User: Which surface of the target does this nanobody cover? The target is a DUF2019 domain-containing protein from Eubacteriales, and the binder is a single-domain antibody of 112 residues.
Target sequence: MSDINAIILEFVDASINNGIAQENGNSNQANKFYRVIQKKIKWLNEHGEICNPIFLKLLHHENDYVRYYTACALLHAKNNDALDTLLALTEKKGLVGFSSKMTIKEYKEGNI
Starting nanobody sequence: EVQLVESGGGLVQAGGSLRLSCVASGIEFGILSLAWYRQPPGNERDWVATIFDKKIYIADSVKGRFTVSRDNAKNTLYLQMNSLEPEDTATYYCWDFRNPIWGQGTLVTVSS

The two are predicted to dock like this:
Amino acid sequence: MSDINAIILEFVDASINNGIAQENGNSNQANKFYRVIQKKIKWLNEHGEICNPIFLKLLHHENDYVRYYTACALLHAKNNDALDTLLALTEKKGLVGFSSKMTIKEYKEGNI
Amino acid sequence: EVQLVESGGGLVQAGGSLRLSCVASGIEFGILSLAWYRQPPGNERDWVATIFDKKIYIADSVKGRFTVSRDNAKNTLYLQMNSLEPEDTATYYCWDFRNPIWGQGTLVTVSS
């Protein structure tokens, strides 16, 4: 149980820092944090924790990139709130809005 | 495990042409929706061109000289650069909207 809390905290921290790096054009840092995010999502899936209530609450986090990465992870679990979160994010300025639009397109086309 | 690898950079004389490639790997399905950015030495990263959902957008500063195309079968985005000028000297990066992730960049040097 301490592992799940640490995983979620690291996911949140990495998502926030990825967002800062993305919007500032710091591609090396953005890619670094992106890989951390994906490792944590992989852990959650492998341990059957992707639908853990603490992780699900992140769809409503104040940070747009936390919301984005949480929603992406939950699309495969067919979580209805994940799609609504991505739809809301498409209205945001910056790179997160463009990423959200593309993710929705891929989902509707059956690619994810 | 999405990766973007740019290639095709090099030294070219003003007035010349160069074609850059961005090869995406780790993408299972779908249509490439990618952007080209460039970073001149000592300057900020600037947007160059985007292909998104079959639409192509080109920055005004290079419109008429640069074109974008893609080969979905090879997961490759191309940037055709014609009538190159010394001000086009930069490291050129591709960026994937979905993940989002950056490539490592390819250096273009335009000599006068």
């Amino acid at each position: 149980m301490s592992d799940i809390n640490a995983i979620i905290l690291e996911f949140v921290d990495a998502s926030i820092n990825n967002g800062i790096a993305q919007e500032n054009g710091n591609s090396n840092q953005a890619n670094k944090f992106y890989r951390v995010i994906q490792k944590k999502i992989k852990w959650l899936n492998e341990h059957g924790e992707i639908c853990n209530p603490i992780f699900l609450k992140l769809l409503h986090h104040e940070n747009d990139y936390v919301r984005y990465y949480t929603a992406c992870a939950l699309l495969h679990a067919k979580n209805n709130d994940a799609l609504d979160t991505l739809l809301a994010l498409t209205e945001k300025k910056g790179l997160v809005g463009f990423s959200s639009k593309m993710t929705i397109k891929e989902y509707k086309e059956g690619n994810i | 495990e999405v990766q973007l690898v740019e290639s095709g950079g090099g030294l070219v004389q003003a007035g010349g042409s160069l074609r850059l490639s961005c090869v995406a790997s780790g993408i299972e399905f779908g249509i490439l929706s990618l952007a080209w950015y460039r970073q001149p030495p000592g300057n900020e990263r600037d947007w160059v061109a985007t292909i998104f959902d079959k639409k192509i957008y080109i920055a005004d500063s290079v419109k008429g000289r640069f074109t974008v195309s893609r080969d979905n079968a090879k997961n490759t985005l191309y940037l055709q650069m014609n009538s190159l000028e010394p001000e086009d000297t930069a490291t050129y990066y591709c960026w994937d909207f979905r993940n989002p992730i950056w490539g490592q960049g390819t250096l273009v040097t335009v000599s006068s």

Model: It covers a mostly helical surface with three kinds of chemistry close together. Target residues Leu95, Phe98 and Met102 offer a greasy patch. Lys105, Glu106 and Glu109 put charges of both signs beside it. Gln22, Asn31, Tyr34, Tyr68 and Tyr69 add polar groups and aromatic rings. The structures here are computed, and so is every verdict on binding: these are model predictions, not measurements. Binder residues are numbered straight along the chain shown, not by an antibody scheme.

User: What does the starting nanobody use to hold that surface?

Model: Mostly CDR3. Binder Trp95 lies against Leu95 and hydrogen-bonds to Gln22, while Phe97 sits on Phe98 and Met102. Arg98 lies along Met102 and Glu106, Asn99 hydrogen-bonds to Tyr34, Pro100 rests on Gln22 and Tyr69, and Ile101 touches Asn31 and Tyr34. Just after the loop, Trp102 reaches Gln22, Ser27 and Asn31. CDR1 and CDR2 contribute at the other edge: Ser33 and Phe52 meet Met102, and Asp53 pairs with Lys105, though Glu109 is also near. This is the first current lead.

User: Start with CDR2. Phe52 lies on the target's Met102. What does F52V do?

Model: Predicted affinity is about unchanged, so the starting design stays the current lead. Valine is smaller and no longer reaches Met102, resting on Lys105 instead. Next door, Asp53 loses its salt bridge with Lys105, while Ser33 gains a hydrogen bond to Glu106. These gains and losses may roughly offset each other.

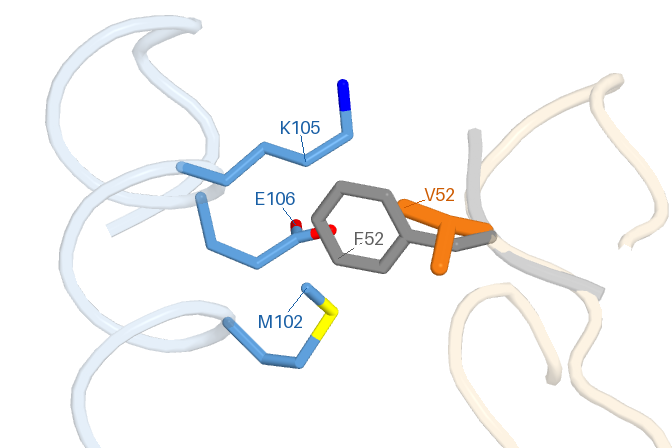
Close-up of F52V near target residues Met102, Lys105 and Glu106, with the old side chain gray, the new one orange, the target's residues blue, and the old binder laid onto the new pose. Dashes in these pictures mark polar contacts in a single prediction; a bond that most other predictions lack is treated as absent in the text.

User: Now two CDR3 changes together, F97I/P100D. Phe97 sits on Phe98 and Met102, and Pro100 lies against Gln22 and Tyr69. How does the pair fare?

Model: It is a much poorer predicted binder, and the lead is unchanged. The model can no longer place either new residue reliably against the target, so there are no new contacts to interpret. Aspartate does bring a negative charge to a spot where proline had been lying against an aromatic ring, which may be part of the problem. But the two substitutions arrive together, and this design cannot say which one does the damage.

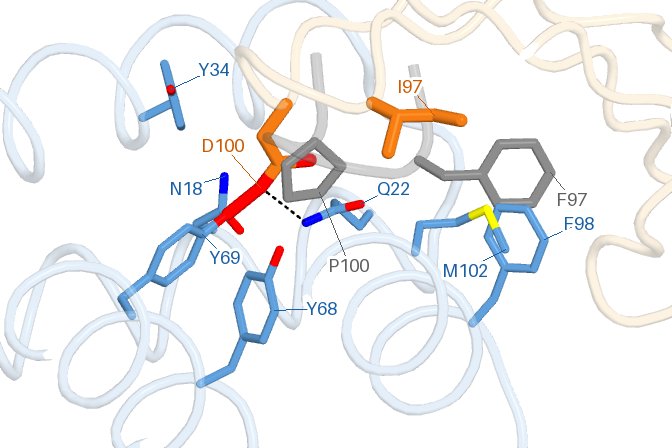
Close-up of F97I/P100D near target residues Asn18, Gln22, Tyr34, Tyr68, Tyr69, Phe98 and Met102.

User: Ile101 is at the end of CDR3, touching Asn31 and Tyr34. Does a larger aromatic residue help there, as in I101Y?

Model: By the model, it is neither more nor less likely to bind, and the current lead stays. Tyr101 keeps both neighbors and adds contact and a hydrogen bond with the target's Arg35. Elsewhere, Pro100 loses its backbone hydrogen bond to Gln22. One plausible reading is that the new polar contact is paid for by the lost one.

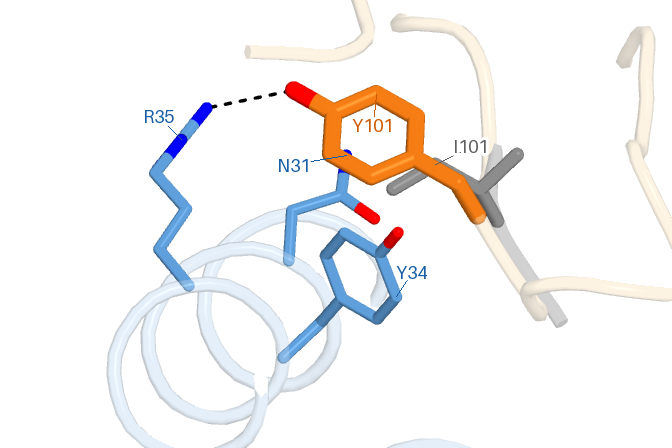
Close-up of I101Y near target residues Asn31, Tyr34 and Arg35.

User: Back to position 100, this time alone: P100M, a long flexible side chain in place of the compact proline ring.

Model: This substitution is expected to enhance affinity, and the design with Met100 becomes the current lead. The backbone hydrogen bond to Gln22 remains, as does contact with Gln22 and Tyr69. Met100 also spreads onto Tyr65, Tyr68, Leu95 and Ser99. A long apolar side chain suits this largely aromatic and greasy pocket, and that extra burial probably outweighs the hydrogen bond Trp95 loses to Gln22.

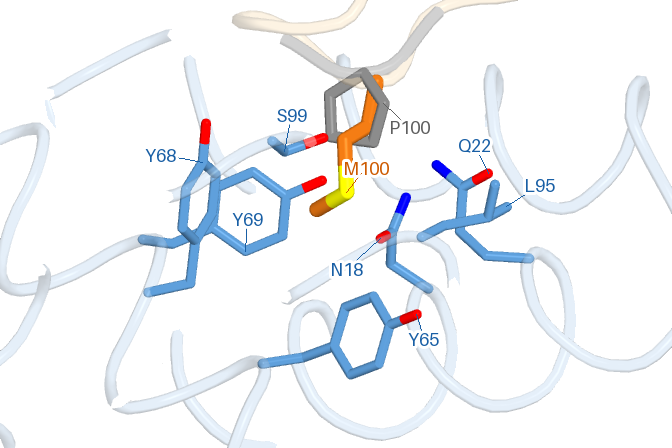
Close-up of P100M near target residues Asn18, Gln22, Tyr65, Tyr68, Tyr69, Leu95 and Ser99.

User: Ser33 in CDR1 now makes only slight contact with Met102 and Glu106. Glu106 is acidic, so what does a positive charge do in S33R?

Model: Predicted affinity barely moves, and the lead with Met100 and Ser33 is kept. Arg33 does form a salt bridge with Glu106, as opposite charges should. Meanwhile Met100 loses its contact with Tyr69. The new charge pair seems to bring little net benefit, perhaps because it lies at a solvent-exposed edge, where water weakens such pairs.

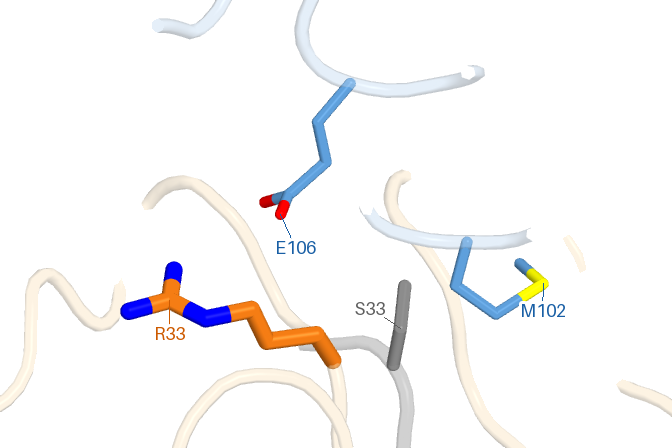
Close-up of S33R near target residues Met102 and Glu106.

User: The lead already has an arginine facing Glu106, in CDR3. Arg98 forms a salt bridge with it, touches Ile112, and hydrogen-bonds to Tyr68 through its backbone. What does R98S do?

Model: Affinity is predicted to be far lower, so Arg98 stays in the lead. Serine is short and uncharged, so it cannot replace the salt bridge or the reach of arginine. The model also loses a dependable placement for the residue, which suggests that Arg98 helps anchor the loop.

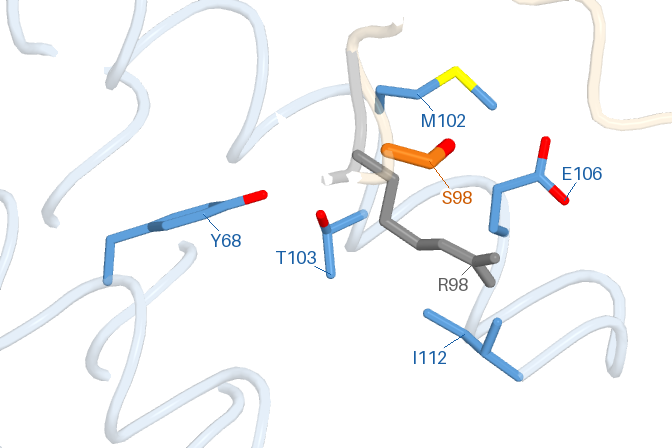
Close-up of R98S near target residues Tyr68, Met102, Thr103, Glu106 and Ile112.

User: Next is F97I on its own, with Met100 in place. Phe97 packs against Phe98 and Met102, and its backbone hydrogen-bonds to Ser99.

Model: With Ile97 the design is more likely to bind, by the model, and it becomes the current lead, carrying F97I and P100M. Isoleucine keeps Phe98, Met102 and the backbone hydrogen bond, and adds side-chain contact with Ser99. A smaller apolar side chain may simply fit this patch better than the phenylalanine ring. It also casts suspicion on P100D in the earlier pair, although residue 100 was different then, so the case isn't closed.

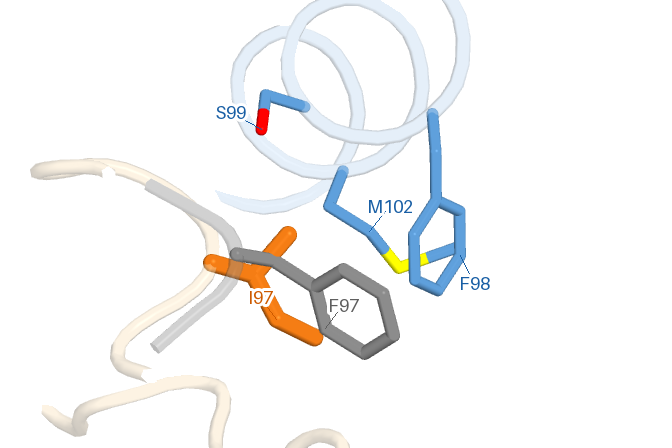
Close-up of F97I near target residues Phe98, Ser99 and Met102.

User: Arg98 again, but with a side chain that keeps some length and loses the charge: R98L.

Model: It is a poorer predicted binder, though the drop is smaller than with serine. The lead keeps Arg98. Leu98 retains the backbone hydrogen bond to Tyr68 and still touches Met102, Glu106 and Ile112, so contact alone is not what goes missing. The salt bridge with Glu106 is gone, and an apolar side chain beside that acid is a likely reason for the loss.

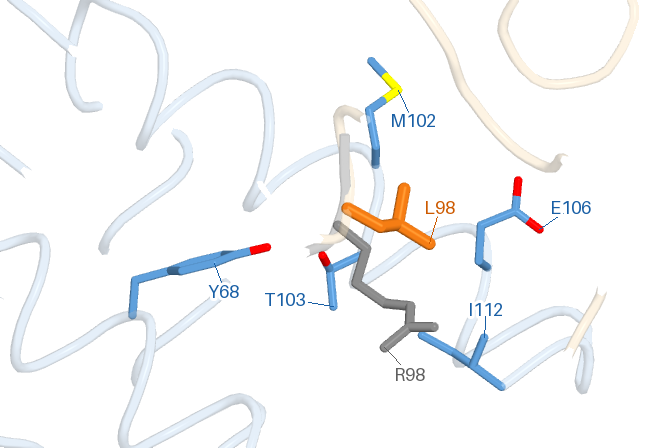
Close-up of R98L near target residues Tyr68, Met102, Thr103, Glu106 and Ile112.

User: What about T50I/I97E? Thr50, in CDR2, only grazes Phe98, while Ile97 is in the middle of the greasy patch.

Model: This pair is expected to reduce affinity severely, and neither change is carried forward. Ile50 gains contact with Phe98. Glu97 keeps contact with Phe98 and its backbone hydrogen bond to Ser99, but leaves Met102. Putting a negative charge against an apolar patch is costly, which makes I97E the natural suspect. Still, the pair was tested as one, so the blame is not proven.

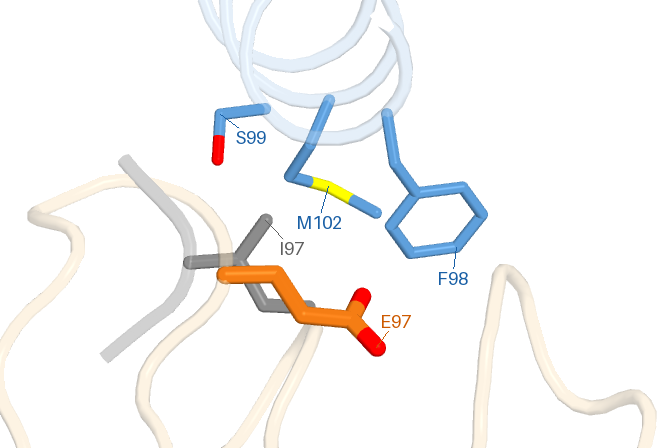
Close-up of I97E, from the design T50I/I97E, near target residues Phe98, Ser99 and Met102.

User: Position 33 has seen a positive charge. In the lead, Ser33 hydrogen-bonds to Glu106. Does a negative charge, S33E, do any better, with Lys105 nearby?

Model: Predicted affinity is lower, and Ser33 remains. Glu33 finds a salt bridge with Lys105 and contact with Met102, yet it also sits close to Glu106, a like charge. That repulsion probably cancels much of what Lys105 offers. Several contacts appear elsewhere, including Glu1 with Arg35, and they do not rescue the design.

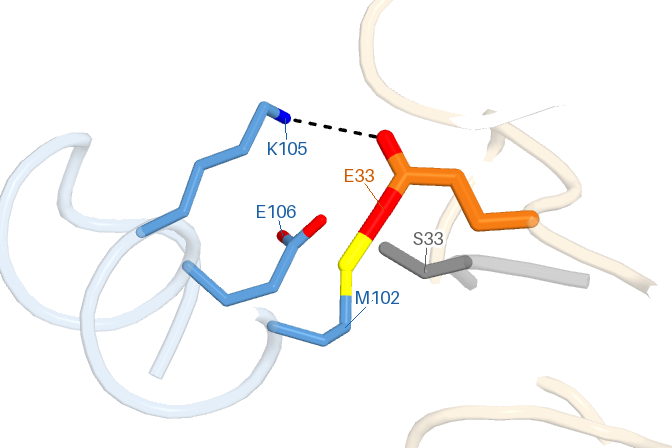
Close-up of S33E near target residues Met102, Lys105 and Glu106.

User: And a polar but uncharged side chain at position 97, as I97Q?

Model: The model expects much weaker binding, so the current lead still has Ile97. Gln97 keeps only the backbone hydrogen bond to Ser99; the side-chain contacts with Phe98, Ser99 and Met102 all disappear. Since this is a single substitution, it shows that the apolar side chain matters here and that the backbone bond is not enough. Burying a polar amide in a greasy patch is unfavorable even without a charge.

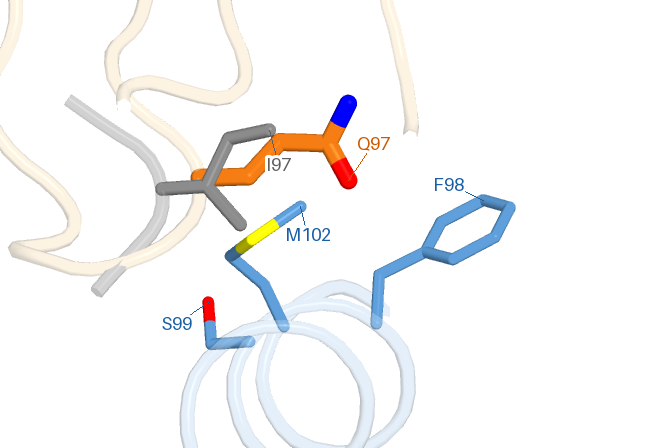
Close-up of I97Q near target residues Phe98, Ser99 and Met102.

User: Asn99 lies against the target's Tyr34. N99D is nearly the same size but adds a negative charge. What happens?

Model: It is less likely to bind, by the model, and Asn99 is retained. Asp99 still touches Tyr34, so the direct contact hardly changes. Arg98 loses its contact with Thr103, while Met100 regains Tyr69. The added charge may be unwelcome beside an aromatic ring, but the contacts alone don't settle the matter.

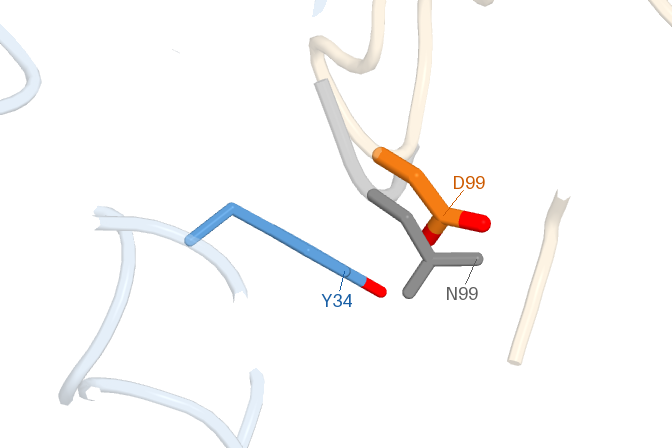
Close-up of N99D near target residue Tyr34.

User: Try Ser33 with a ring that can still hydrogen-bond: S33H.

Model: Affinity is predicted to fall. The lead is unchanged. His33 keeps the hydrogen bond to Glu106 and adds packing against it, so locally it looks like an improvement. The cost appears next door, where Ile97 loses Ser99 and Arg98 loses Thr103. A bulkier side chain may disturb the CDR3 contacts.

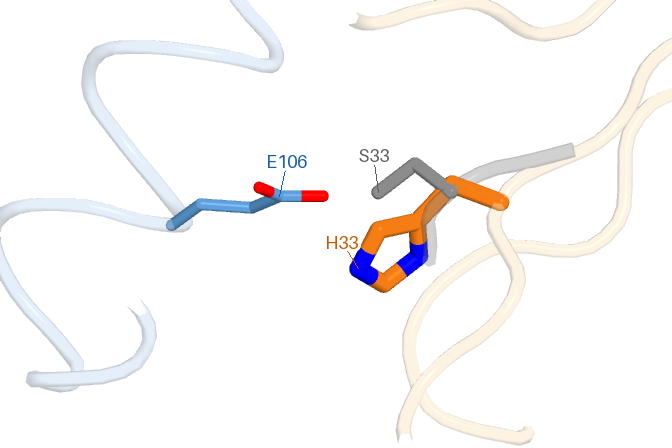
Close-up of S33H near target residue Glu106.

User: Now another pair, Y57E/N99R. Tyr57 is in CDR2 with no steady contact to the target, and Asn99 still rests on Tyr34. How does the design compare?

Model: This one is a better predicted binder and becomes the current lead, now carrying Y57E, F97I, N99R and P100M. Glu57 still has no steady target contact. Arg99 stays on Tyr34, and a salt bridge appears between the binder's Glu1 and the target's Arg35. The long arginine may suit the tyrosine ring better than a short side chain, but the contacts do not show how the gain divides between the two substitutions.

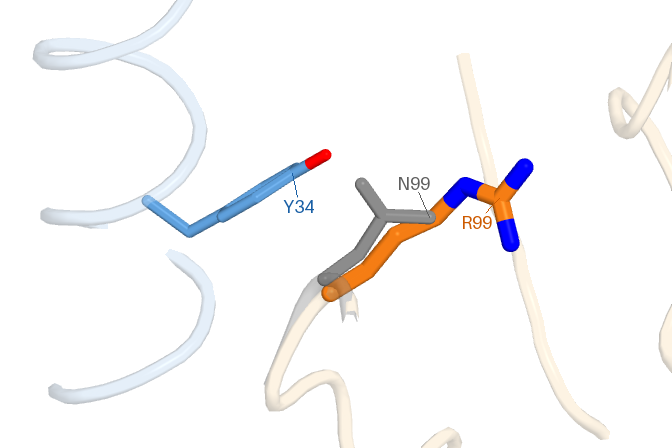
Close-up of N99R, from the design Y57E/N99R, near target residue Tyr34.

User: The lead has changed since S33R was first examined. Does Arg33 look different in this background?

Model: Yes, it now reduces predicted affinity, where before it made little difference. Serine stays. Arg33 forms salt bridges with both Glu106 and Glu109, yet Ile97 loses its contact with Ser99. Arg98 already pairs with Glu106, so a second arginine there may be partly redundant.

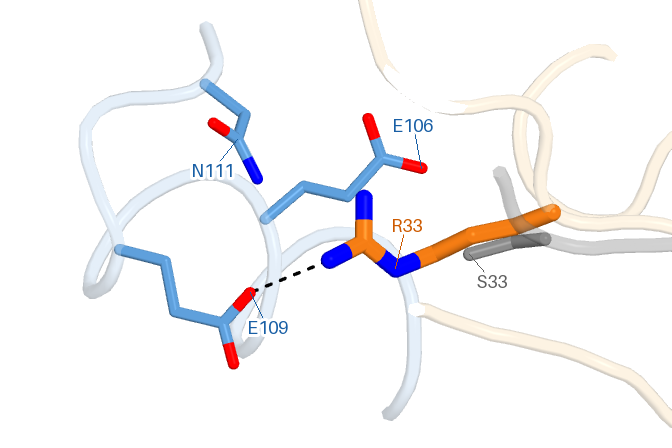
Close-up of S33R near target residues Glu106, Glu109 and Asn111.

User: Asp53 in CDR2 sits near Glu109, acid beside acid. Does D53G relieve that?

Model: It removes the like charge, but predicted affinity stays about level, and the lead keeps Asp53. Gly53 has no steady contact with the target. The repulsion was probably weak to begin with.

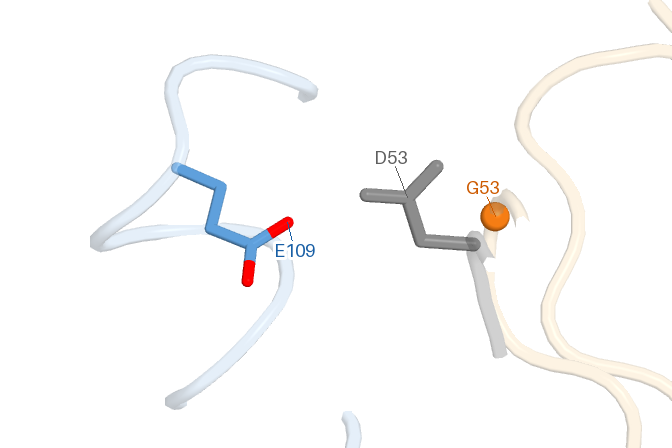
Close-up of D53G near target residue Glu109.

User: What of L34I in CDR1, a swap between two apolar side chains of the same size?

Model: No real change in affinity is expected, and Leu34 remains in the lead. Neither residue touches the target steadily, so a neutral result is unsurprising.

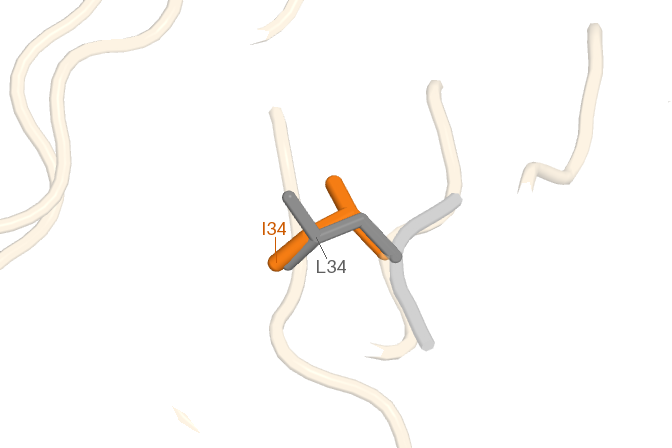
Close-up of L34I, with no target residue close enough to be drawn.

User: And S33T/I97A, which adds a methyl group at position 33 and trims the side chain at position 97?

Model: The pair is a poorer predicted binder, so both changes are dropped. Thr33 keeps the hydrogen bond to Glu106 and adds contact with Met102. Ala97 keeps the backbone hydrogen bond to Ser99 and touches Met102, but loses Phe98. Reduced apolar contact at position 97 is a reasonable explanation, though the pairing leaves the share of each substitution open.

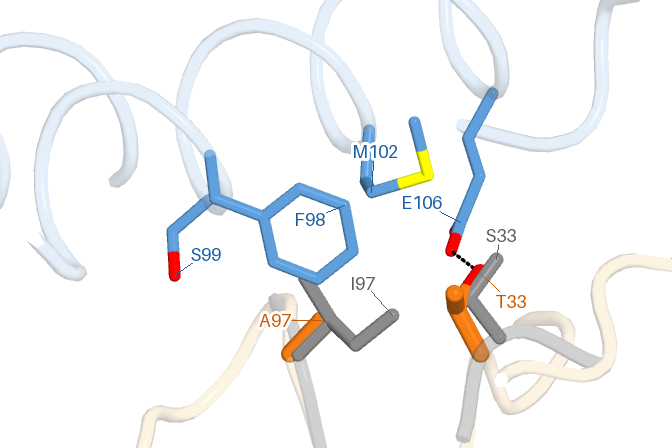
Close-up of S33T/I97A near target residues Phe98, Ser99, Met102 and Glu106.

User: Which design stands as the overall best?

Model: The one carrying Y57E, F97I, N99R and P100M. It is a far better predicted binder than the starting nanobody, and the model places its interface with confidence.
Best design sequence: EVQLVESGGGLVQAGGSLRLSCVASGIEFGILSLAWYRQPPGNERDWVATIFDKKIEIADSVKGRFTVSRDNAKNTLYLQMNSLEPEDTATYYCWDIRRMIWGQGTLVTVSS

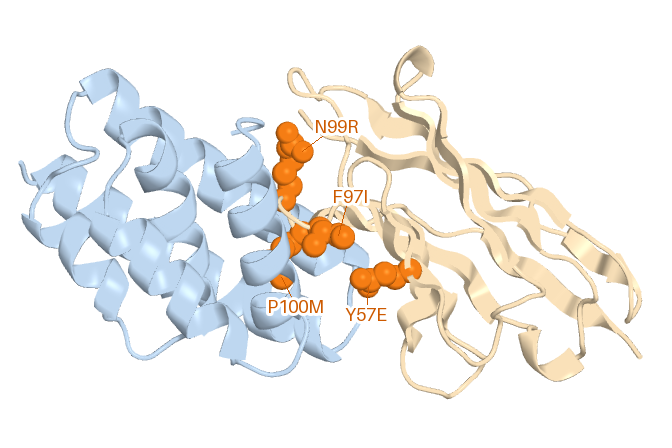
The whole complex, with the target pale blue, the binder pale orange, and the side chains that differ from the start shown as orange spheres.

User: So what does this target want from a binder?

Model: The predictions favor a CDR3 that presents apolar side chains to the greasy patch and one well-placed positive charge to its acidic edge.

Position 97 wants a mid-sized apolar side chain against Phe98, Ser99 and Met102. Isoleucine beats phenylalanine, while glutamine does badly even with the backbone hydrogen bond intact. Glutamate and alanine also fall short, though each was tested with a partner. Position 100 favors a long, flexible apolar residue: methionine reaches Tyr65, Tyr68 and Leu95 as proline does not. Aspartate there is suspect, but was only seen in a pair.

Position 98 wants arginine, for both its reach and its charge opposite Glu106; leucine loses ground and serine loses much more. At position 99, against Tyr34, the predictions disfavor aspartate and are compatible with arginine, whose benefit can't be separated from that of Y57E.

Position 33 is best left as a small serine. Arginine, glutamate and histidine all gain local contacts there without improving the prediction, and threonine, tested only alongside I97A, gives no reason to switch. The single swaps tried at positions 34, 52, 53 and 101 make little difference. Trp95 and Trp102 hold contacts with Leu95, Phe98, Gln22, Ser27 and Asn31, but no substitution tests them.

What to avoid, then, is a polar side chain in the greasy patch, the loss of the positive charge facing Glu106, and the assumption that one more salt bridge or hydrogen bond must help. Here, new contacts at the edge often come with losses elsewhere.